Target, MutT, an 8-oxo-dGTP pyrophosphatase of the NUDIX family from Microbacteriaceae: MTAVVQVDDRFLVARQRDSGLWSLVGGSIEPGEEPEAALLREVREELGVPVAVRGIVGAYGGAALETSYPNGDRVGYVTIAYRCEPASTDFALEPSELIETRWVTQADIAGLDRHRWIDDVLEDAVRTAP
Starting antibody Fv, heavy-chain variable domain then light-chain variable domain: VH: QVQLVQSGAEVKKPGASVKVSCKASGYGYMDNNIHWVRQAPGQGLEYMGWINFEGGIANYAQKFQGRVTMTRDTSISTVYMEVRRLRSDDTAVYYCATNDDFTYVWGQGTLVTVSS VL: DIVMTQSPSSLSASVGDRVTITCRASQNIRSYLHWYQHEPGKAPKLLIYAASTLQGGVTSRFSGSGSGTDFTLTISTLQPEDFATYYCLQNRYEPSTFGGGTKVDIK

Folding the sequences together gives this model.
């Protein structure tokens, strides 16, 4: 699940500890967990604040979300991106997951070392803005 | 404030290997990814891939997959880029670079010459 | 891989000239296009990121435009320090790819 955390024309990006790359906050669904509940849990765990879900931006997958593991397995991830409004911007980051956060316009992410799949998510978030 | 210093020039024979080092210093370097770019004589710049400094995970451009290995040693703040089974067309200046804000900080370049 | 085609491959110009360099992507890269200046023996220098955003500390003689597949770097009034090779770089799709370069020589 993926959180598009937005205030005005700026989006929250977070630098992931395991990759050093900028990305969007999110994580995996737990067994028996509904998609929106998984999103809210992950955002709370990583940012330390609640968000309000305002809709779905889109679903994403394909080659940009494929991972190869040392045992030879190839995994294709699928994520649903939700438009979110944070209750507070005073974050308490989960240090085992995130290094830092930044508020950026969609255009500014081009200058960051980032997971490239988020480009489509943020482009779509701008295109579908209410 | 990240700075990158690379190892010196190398001369190698075809079929050999070369390992170029890139030593990082300054605040925040441990969290950064190190990118590698090369330029053959009379040619343009060519992107090779990157390595995550802290975690050691590497990503390679398809052209270099299988012949290039990137590693790091966090105890001495250094990443390494190795090219195996060298050919004459691997003669190039090799650069390391790291993202700093919306730009990149570059190493000084390392000339690798492959000749028989 | 995304192919980036630069034009021209070289040009000769005089100090004071307006110089225009183009870059075409083999598929839509929106605005994920960056311009670098490179002199032999020096590290590449970022001029423009995200197609049109001037990097801090870069003279306003440089400007960038375009989106999608067609991009332009403009030097409004060429100066002696601008004689170099210029590269576009796309970073929308892995792997990032450079254009073939445009060498700007003194006439």
């Amino acid at each position: 699940m993926t959180a598009v955390v937005q205030v005005d024309d700026r989006f929250l990006v977070a630098r992931q500890r395991d990759s050093g790359l900028w990305s969007l906050v999110g994580g995996s669904i737990e067994p028996g967990e509904e998609p929106e509940a998984a999103l809210l849990r992950e955002v709370r765990e990583e940012l330390g604040v609640p968000v309000a879900v305002r809709g779905i931006v889109g679903a994403y997958g394909g080659a940009a979300l494929e991972t190869s593991y040392p045992n030879g397995d190839r995994v294709g991830y699928v994520t649903i991106a939700y438009r979110c409004e944070p209750a507070s911007t005073d974050f308490a980051l989960e240090p085992s997951e995130l290094i830092e956060t930044r508020w950026v316009t969609q255009a500014d992410i081009a200058g960051l070392d980032r997971h490239r799949w988020i480009d489509d998510v943020l482009e779509d978030a701008v295109r579908t803005a209410p | 404030q990240v700075q990158l210093v690379q190892s010196g020039a190398e001369v190698k024979k075809p079929g050999a290997s070369v390992k170029v080092s890139c030593k990082a210093s300054g605040y925040g370097y441990m969290d950064n990814n190190i990118h590698w770019v090369r330029q053959a004589p009379g040619q343009g710049l060519e992107y090779m891939g990157w390595i995550n400094f802290e975690g050691g995970i590497a990503n390679y451009a398809q052209k270099f997959q299988g012949r290039v290995t990137m590693t790091r040693d966090t105890s001495i703040s250094t990443v390494y880029m190795e090219v195996r089974r060298l050919r004459s067309d691997d003669t190039a200046v090799y650069y390391c670079a790291t993202n700093d804000d919306f730009t990149y900080v570059w190493g000084q370049g390392t000339l690798v010459t492959v000749s028989s | 891989d995304i192919v980036m085609t630069q034009s021209p491959s070289s040009l000769s110009a005089s100090v004071g000239d307006r110089v225009t360099i183009t870059c075409r992507a083999s598929q839509n890269i929106r605005s994920y296009l960056h311009w670098y200046q490179h002199e032999p023996g020096k590290a590449p220098k970022l001029l423009i990121y995200a197609a049109s955003t001037l990097q801090g500390g870069v003279t306003s003689r440089f400007s960038g435009s375009g989106s999608g597949t067609d991009f332009t770097l403009t030097i409004s009034t060429l100066q002696p320090e601008d004689f170099a090779t210029y590269y576009c770089l796309q970073n929308r799709y892995e792997p990032s790819t450079f254009g073939g370069g445009t060498k700007v020589d003194i006439k």

The two antibody chains divide the site between them. The heavy chain faces target strand residues R15, L21, I99 and R102 and the loop residues R17, S19, L112 and D113. The light chain covers a helical stretch, with Q106 and A110 at one end and R116, D119, D120 and E123 further along. The surface is strongly charged, with arginines and acids close together and small nonpolar patches at L21, I99 and A110. In the starting design, heavy-chain D101 forms a salt bridge with R102, light-chain R30 and R92 pair with E123 and D120, and light-chain Y32 reaches both Q106 and E123. Antibody residues are numbered sequentially along each chain.

All of this is computed: both the structures and the outcomes come from a model that scores the interface, and no binding has been measured. Each mutant is compared with the reference, the best design so far.

Mutant 1: light-chain S96D

The edit S96D lies in CDR-L3 of the light chain. Its predicted effect is positive, and the mutant becomes the reference. S96 makes a hydrogen bond to target R116, whereas D96 forms a salt bridge with it. The likely reason is charge: an acid suits an arginine better than a neutral hydroxyl does. Elsewhere, light-chain R92 gains a salt bridge with D119, while heavy-chain Y104 loses its hydrogen bond to D113. As this is a single edit, the predicted gain belongs to it.

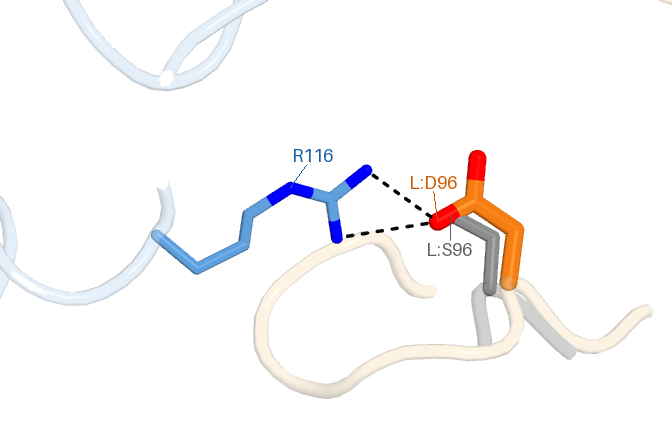
Light-chain S96D beside target R116, with the old side chain in gray, the new one in orange and the target in blue. Throughout, dashed lines are the polar contacts of just the one model drawn; some don't hold up in repeat predictions, and the text doesn't count them.

Mutant 2: heavy-chain G55D, D100R and F102L

This mutant combines G55D in CDR-H2 with D100R and F102L in CDR-H3, all in the heavy chain. By the score it is inferior to the reference, which stays in place. G55 only brushes target D18, and D55 does little more, grazing D18 and S19. L102 still covers D108, G111 and L112, as F102 does. The clearest liability is R100, which brings a positive charge close to target R15, where repulsion is expected. Heavy-chain W50 also loses its packing against L21, and light-chain Y32 its hydrogen bond to Q106. The three edits are not separated, so the share of each is unknown.

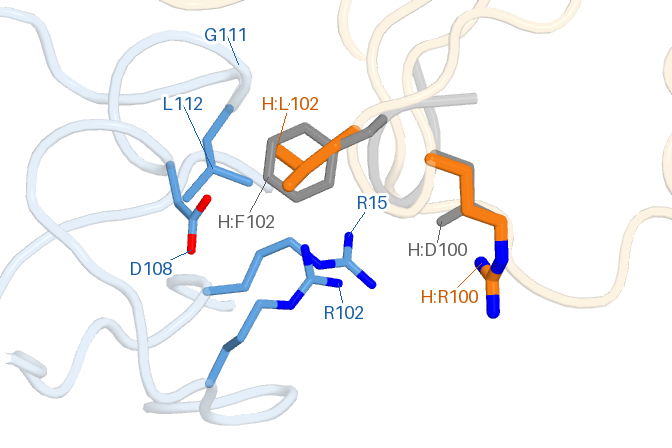
Heavy-chain F102L and D100R, with target R15, R102, D108, G111 and L112.

Mutant 3: heavy-chain D31Y and N33L, light-chain T53K

Two edits fall in CDR-H1 of the heavy chain, D31Y and N33L, and one in CDR-L2 of the light chain, T53K. Together they are predicted to stabilize the complex, and the mutant becomes the new reference. Y31 keeps the contact with target I99 and adds a hydrogen bond from its backbone to R15. N33 makes only marginal contacts, but L33 settles against L21 and D113. K53 lies along A107, where T53 has no lasting partner. One plausible reason is that a nonpolar leucine suits L21 better than a polar asparagine. The gain belongs to the trio, and no single edit can claim it.

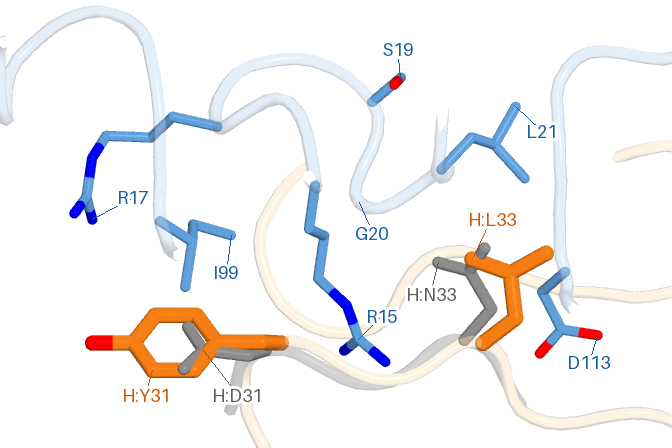
Heavy-chain N33L and D31Y, with target R15, R17, S19, G20, L21, I99 and D113.

Mutant 4: heavy-chain L33F, light-chain Y49V and D96G

L33F changes CDR-H1 of the heavy chain. In the light chain, Y49V is a framework edit and D96G lies in CDR-L3. The mutant is far inferior by the score, and the reference is unchanged. The model does not place this variant reliably, so its new contacts cannot be read. In the reference, L33 rests on target L21 and D113, Y49 hydrogen-bonds to D108, and D96 holds R116 by a salt bridge. Neither valine nor glycine has a side chain that can replace those polar interactions, which may explain part of the large predicted loss. How the loss divides among the edits remains open.

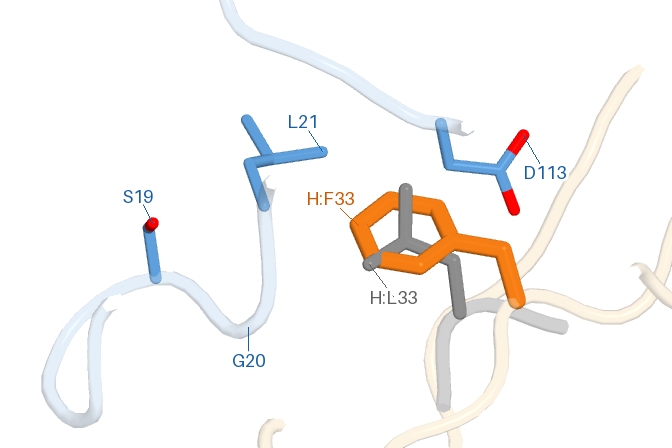
Heavy-chain L33F, with target S19, G20, L21 and D113.

Mutant 5: heavy-chain N99K

N99K is a single edit in CDR-H3 of the heavy chain. Its predicted effect is neutral, and the reference stays. The N99 side chain hydrogen-bonds to the backbone of target G111, while K99 gives up that bond and forms a salt bridge with D113. Heavy-chain Y31 shifts too, exchanging its backbone hydrogen bond to R15 for a hydrogen bond to R17, and light-chain R92 loses its packing on D119. The exchange looks roughly even: lysine's charge suits D113, but it replaces a useful polar contact.

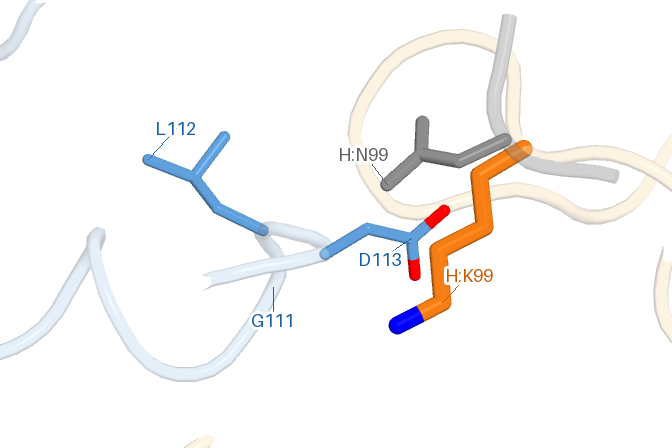
Heavy-chain N99K, with target G111, L112 and D113.

Mutant 6: heavy-chain L33V, light-chain R30Y and Y32D

L33V trims a side chain in CDR-H1 of the heavy chain, while R30Y and Y32D alter CDR-L1 of the light chain. The trio is predicted to destabilize the complex, so the reference is kept. V33 still touches target L21 but no longer D113. Y30 stays against E123 but, being uncharged, loses the salt bridges R30 makes with D120 and E123. D32 gains a salt bridge with R114, yet it sits near D119, another acid, and loses the hydrogen bonds of Y32 to Q106 and E123. Lost charge pairing and new repulsion are both plausible causes, and the trio does not separate them.

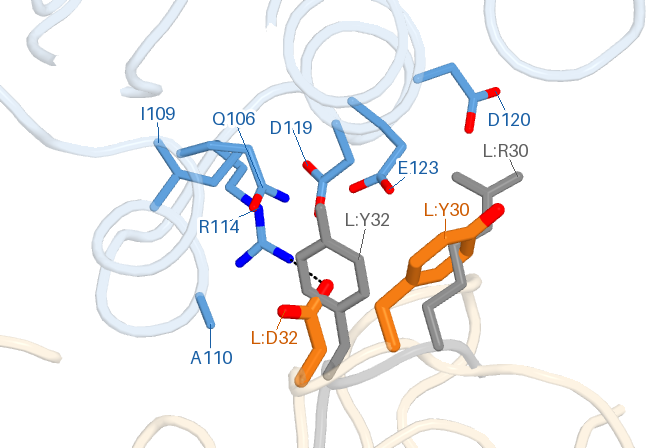
Light-chain Y32D and R30Y, with target Q106, I109, A110, R114, D119, D120 and E123.

Mutant 7: heavy-chain E54Q, light-chain Y32R and D96H

Here E54Q in CDR-H2 of the heavy chain is joined by two light-chain edits, Y32R in CDR-L1 and D96H in CDR-L3. The predicted effect is strongly negative, and the reference does not change. Once again the model gives no dependable placement, so only the old contacts can be discussed. E54 merely grazes target R17. Y32 hydrogen-bonds to Q106 and E123 and lies over A110, R114 and D119, while D96 is paired with R116. Histidine lacks the negative charge that suits R116, one possible contribution to the loss, though the edits are not tested apart.

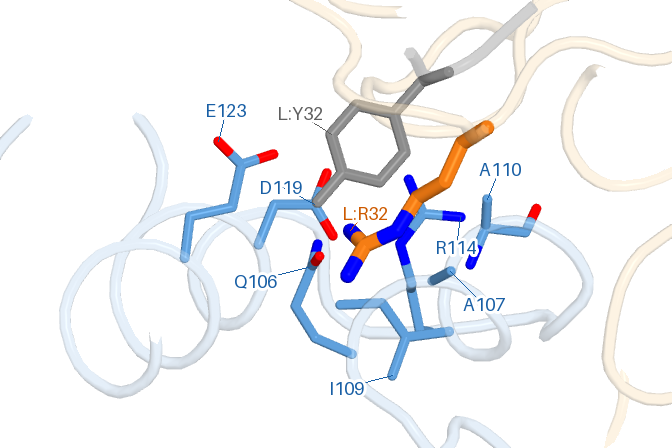
Light-chain Y32R laid onto the earlier design's pose, with target Q106, A107, I109, A110, R114, D119 and E123.

Mutant 8: heavy-chain L33I and I57L, light-chain R30H

The heavy-chain edits are L33I in CDR-H1 and I57L in CDR-H2, and the light-chain edit is R30H in CDR-L1. By the score the mutant is level with the reference, which carries on. I33 covers target G20, L21 and D113, much as L33 does, which fits two nonpolar side chains of equal size. Residue 57 stays marginal, moving from D18 to S19. H30 keeps its contact with E123 but loses the salt bridges to D120 and E123. Light-chain R92 gains a salt bridge with E123, which may offset part of that loss.

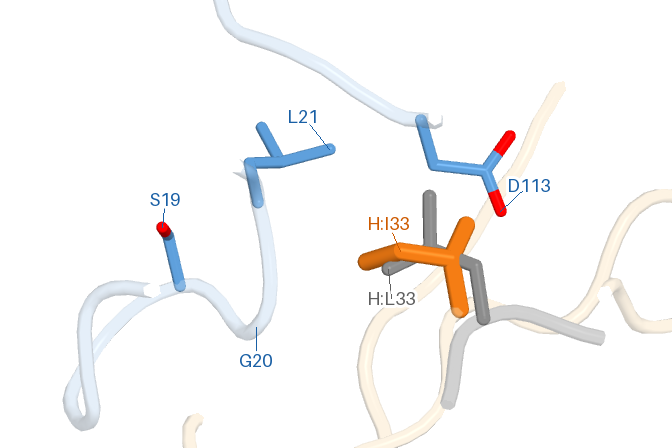
Heavy-chain L33I, with target S19, G20, L21 and D113.

Mutant 9: heavy-chain E54D and D101E, light-chain Y32F

E54D lies in CDR-H2 and D101E in CDR-H3 of the heavy chain, and Y32F is in CDR-L1 of the light chain. No real change is predicted, and the reference stands. D54 has no lasting target partner, a small loss since E54 hardly meets R17. E101 gives up the salt bridge that D101 makes with R102. F32 cannot make the hydrogen bonds of Y32 to Q106 and E123, but it lies against I109, A110, R114 and D119. The retained aromatic ring may preserve much of what this position offers.

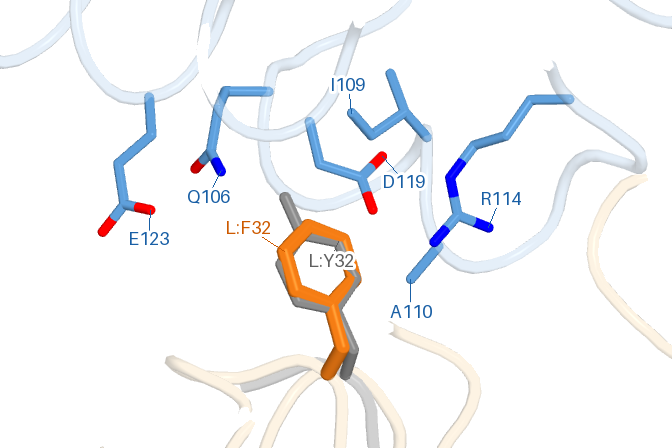
Light-chain Y32F, with target Q106, I109, A110, R114, D119 and E123.

Mutant 10: heavy-chain N32K and L33F, light-chain Y32I

Neighbouring edits N32K and L33F occupy CDR-H1 of the heavy chain, and Y32I sits in CDR-L1 of the light chain. The mutant is inferior by the score and is not carried forward. K32 loses the hydrogen bond that N32 makes to target R15. F33 fits against G20, L21 and D113, so contact there is not lost. I32 touches only A110, and without an aromatic ring or a polar group it is probably a poor substitute for tyrosine. Heavy-chain Y31 also leaves I99, light-chain H34 leaves A110, and light-chain R92 exchanges its D119 salt bridge for a hydrogen bond to the backbone of R116.

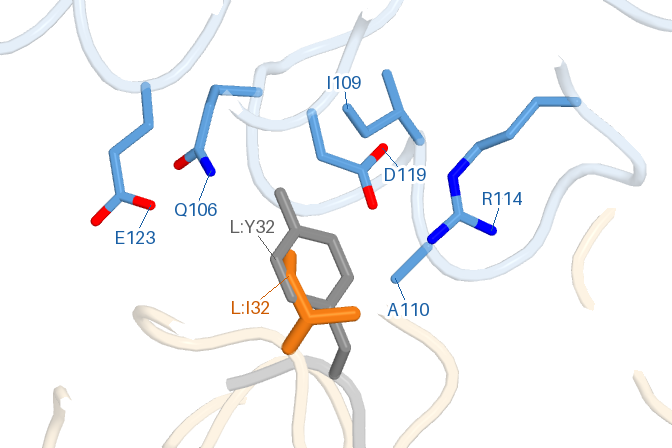
Light-chain Y32I, with target Q106, I109, A110, R114, D119 and E123.

Mutant 11: heavy-chain Y104S, light-chain Y32D and Y93Q

Y104S shortens a CDR-H3 side chain in the heavy chain, while Y32D in CDR-L1 and Y93Q in CDR-L3 change the light chain. Together they have a negative predicted effect, and the reference holds. S104 loses the hydrogen bond of Y104 to target D113. D32 again pairs with R114 while lying near D119, so repulsion between acids is a reasonable suspect. Residue 93 only grazes R116 before and after. Heavy-chain N52 gains contact with S19, and light-chain R30 moves a salt bridge from D120 to D119.

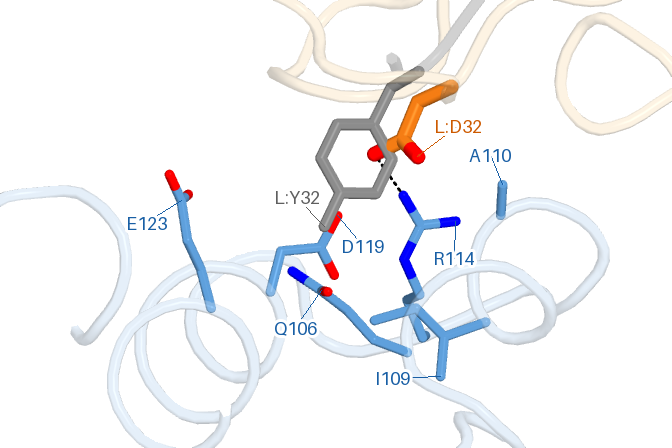
Light-chain Y32D, with target Q106, I109, A110, R114, D119 and E123.

Mutant 12: heavy-chain W50M, light-chain R30H and A50W

W50M is in CDR-H2 of the heavy chain, R30H in CDR-L1 and A50W in CDR-L2 of the light chain. The score hardly separates this mutant from the reference, which is retained. M50 touches target L21 as lightly as W50 does. Light-chain W50 gains broad contact with Q106, A107 and A110, as its larger size allows, whereas H30 loses the salt bridges of R30. Other exchanges accompany these: heavy-chain D100 replaces D101 as the partner of R102, heavy-chain F102 trades L112 for A110, light-chain R92 gains E123, and light-chain Y32 loses Q106.

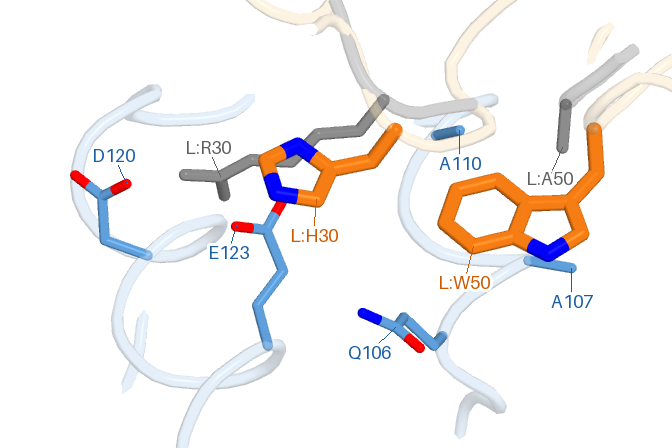
Light-chain A50W and R30H, with target Q106, A107, A110, D120 and E123.

Mutant 13: heavy-chain Y104S, light-chain Y49D and D96E

This mutant joins Y104S in CDR-H3 of the heavy chain to the light-chain edits Y49D, in the framework, and D96E, in CDR-L3. It is predicted to destabilize the complex by a wide margin, and the reference remains. E96 keeps the salt bridge with target R116, so that contact does not explain the result. S104 loses the hydrogen bond to D113, and D49 loses the one Y49 makes to D108, grazing A110 and G111 instead. These lost polar contacts are the likelier source, although their shares are unknown. Heavy-chain N99 also turns from the backbone of G111 to D113.

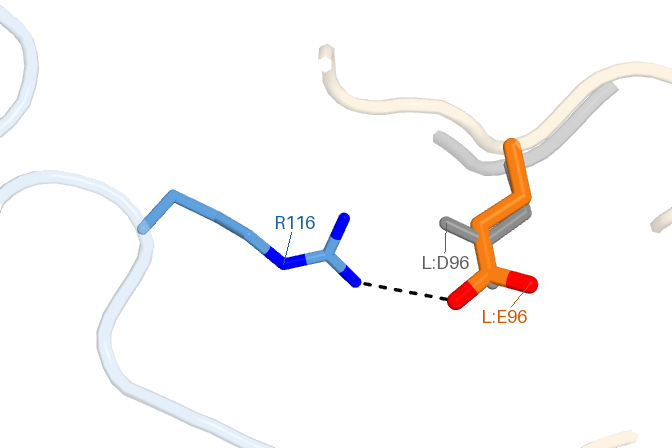
Light-chain D96E beside target R116.

Mutant 14: heavy-chain E54A

E54A, a single edit in CDR-H2 of the heavy chain, leaves the predicted outcome essentially unchanged, and the reference stays. E54 hardly meets target R17, and A54 does no more than graze R17 and D18. Little contact is at stake, so removing the charge plausibly costs little.

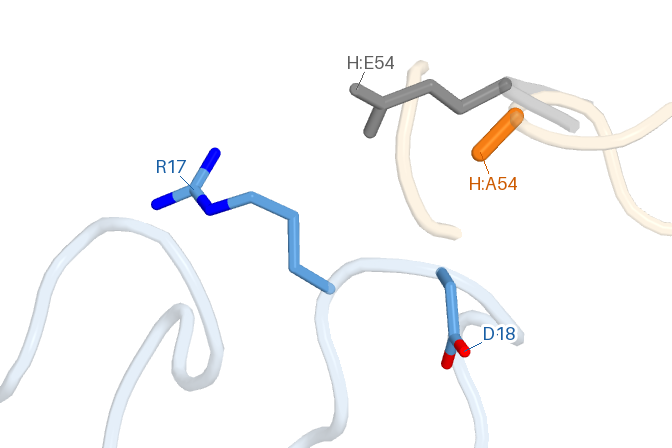
Heavy-chain E54A, with target R17 and D18.

Mutant 15: light-chain K53R, Y93H and D96P

All three edits are in the light chain: K53R in CDR-L2, and Y93H and D96P in CDR-L3. The mutant is inferior by the score, leaving the reference in place. R53 forms a salt bridge with target D108 where K53 lies against A107, and H93 is as marginal near R116 as Y93. P96, however, only grazes R116. Proline has no charge to pair with that arginine, probably an important part of the loss. New contacts from heavy-chain N52 to S19 and light-chain R92 to E123 do not rescue the trio.

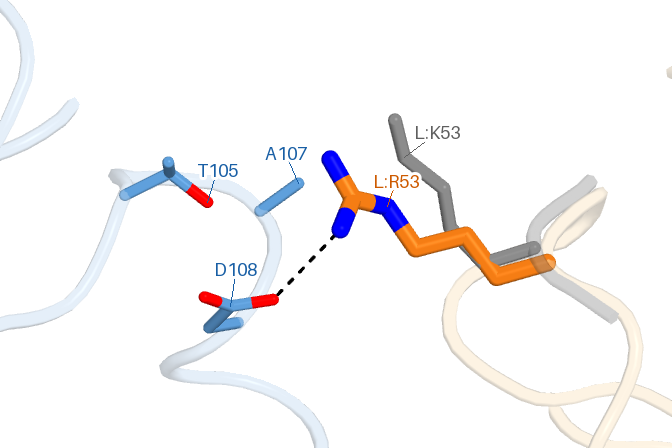
Light-chain K53R, with target T105, A107 and D108.

Mutant 16: heavy-chain E54A, light-chain S31F and Y32F

E54A returns in CDR-H2 of the heavy chain, now with adjacent light-chain edits S31F and Y32F in CDR-L1. The trio is superior by the score and becomes the reference. S31 has no lasting target contact, whereas F31 covers Q106, A107 and A110. F32 gives up hydrogen bonds to Q106 and E123 but lies against I109, A110, R114 and D119. Light-chain R30 now hydrogen-bonds to Q106 and to the backbone of D119, though it loses D120, and light-chain R92 leaves D119. Since E54A alone is neutral, the added aromatic surface of F31 is a plausible source of the gain, but S31F is never tested alone.

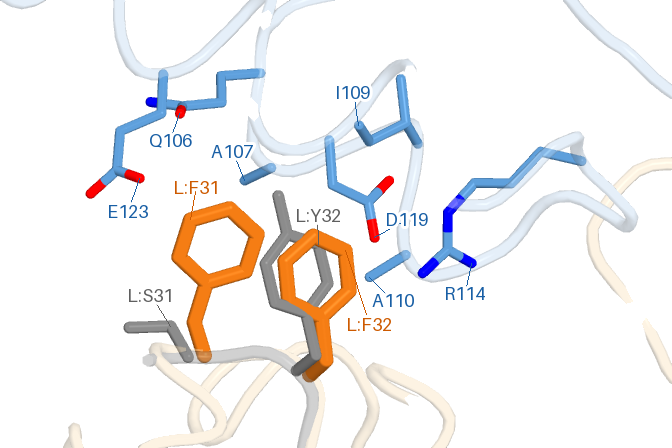
Light-chain Y32F and S31F, with target Q106, A107, I109, A110, R114, D119 and E123.

Mutant 17: heavy-chain Y29F, G55N and I57E

The last three edits are all in the heavy chain: Y29F in CDR-H1, and G55N and I57E in CDR-H2. Their combined effect is predicted to be neutral, so the reference is unchanged. Neither Y29 nor F29 has a lasting target contact, N55 grazes D18 as G55 does, and E57 loses only the slight touch of I57 on D18. Positions this far from firm contact probably have little influence.

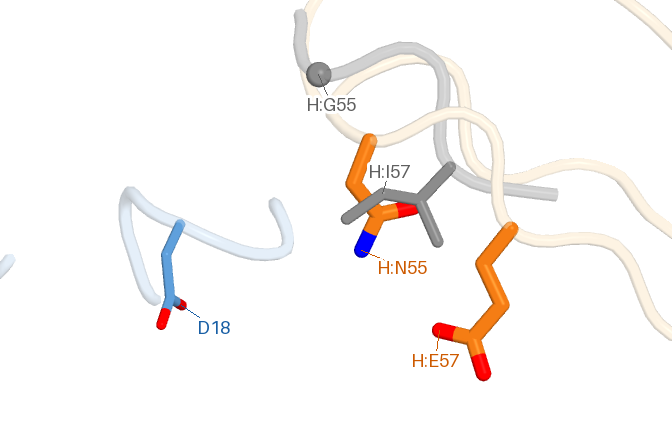
Heavy-chain G55N and I57E beside target D18.

The overall best design is mutant 16, which the model ranks far above the starting design. It carries D31Y, N33L and E54A in the heavy chain and S31F, Y32F, T53K and S96D in the light chain.

Final antibody Fv, heavy-chain variable domain then light-chain variable domain: VH: QVQLVQSGAEVKKPGASVKVSCKASGYGYMYNLIHWVRQAPGQGLEYMGWINFAGGIANYAQKFQGRVTMTRDTSISTVYMEVRRLRSDDTAVYYCATNDDFTYVWGQGTLVTVSS VL: DIVMTQSPSSLSASVGDRVTITCRASQNIRFFLHWYQHEPGKAPKLLIYAASKLQGGVTSRFSGSGSGTDFTLTISTLQPEDFATYYCLQNRYEPDTFGGGTKVDIK

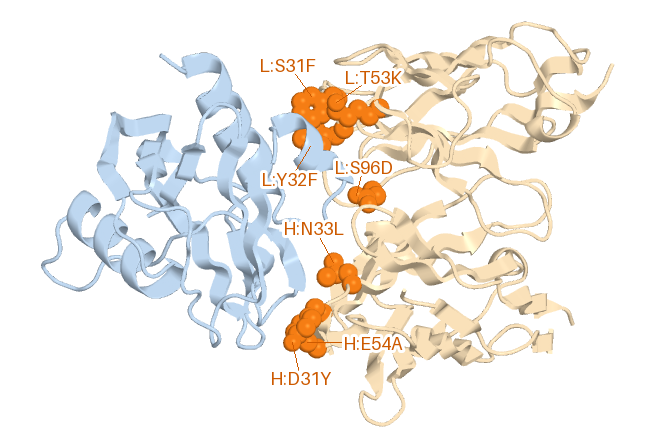
The whole final complex, with the target in pale blue, the antibody in pale orange and the side chains that differ from the start as orange spheres.

What this target wants from a binder

The predictions favor an acid at light-chain 96, facing target R116. S96D is the clearest evidence, because it is tested alone. Mutants with glycine, histidine or proline there all fare worse, though always alongside other edits. Glutamate keeps the salt bridge, but its own effect is not isolated.

Light-chain 32 appears to need an aromatic side chain over A110, R114 and D119. Phenylalanine occurs in a neutral trio and a superior one, while aspartate, arginine and isoleucine occur only in inferior mutants. Beside it, phenylalanine at light-chain 31 is promising over Q106, A107 and A110.

At heavy-chain 33, a medium-sized nonpolar side chain is favored against L21. Leucine enters with a gain and isoleucine is neutral, while valine and phenylalanine appear only in inferior combinations. Tyrosine at heavy-chain 31 and lysine at light-chain 53 arrive with that same leucine, so their separate value is uncertain.

It seems prudent to keep tyrosine at heavy-chain 104, near D113, and at light-chain 49, near D108, since every mutant that loses either one is inferior. Positive charge at light-chain 30 and 92 suits the acids D119, D120 and E123, although histidine at position 30 is tolerated in two neutral trios. A positive charge at heavy-chain 100, near R15, is best avoided. Heavy-chain 54 offers more freedom: alanine there is neutral when tested alone.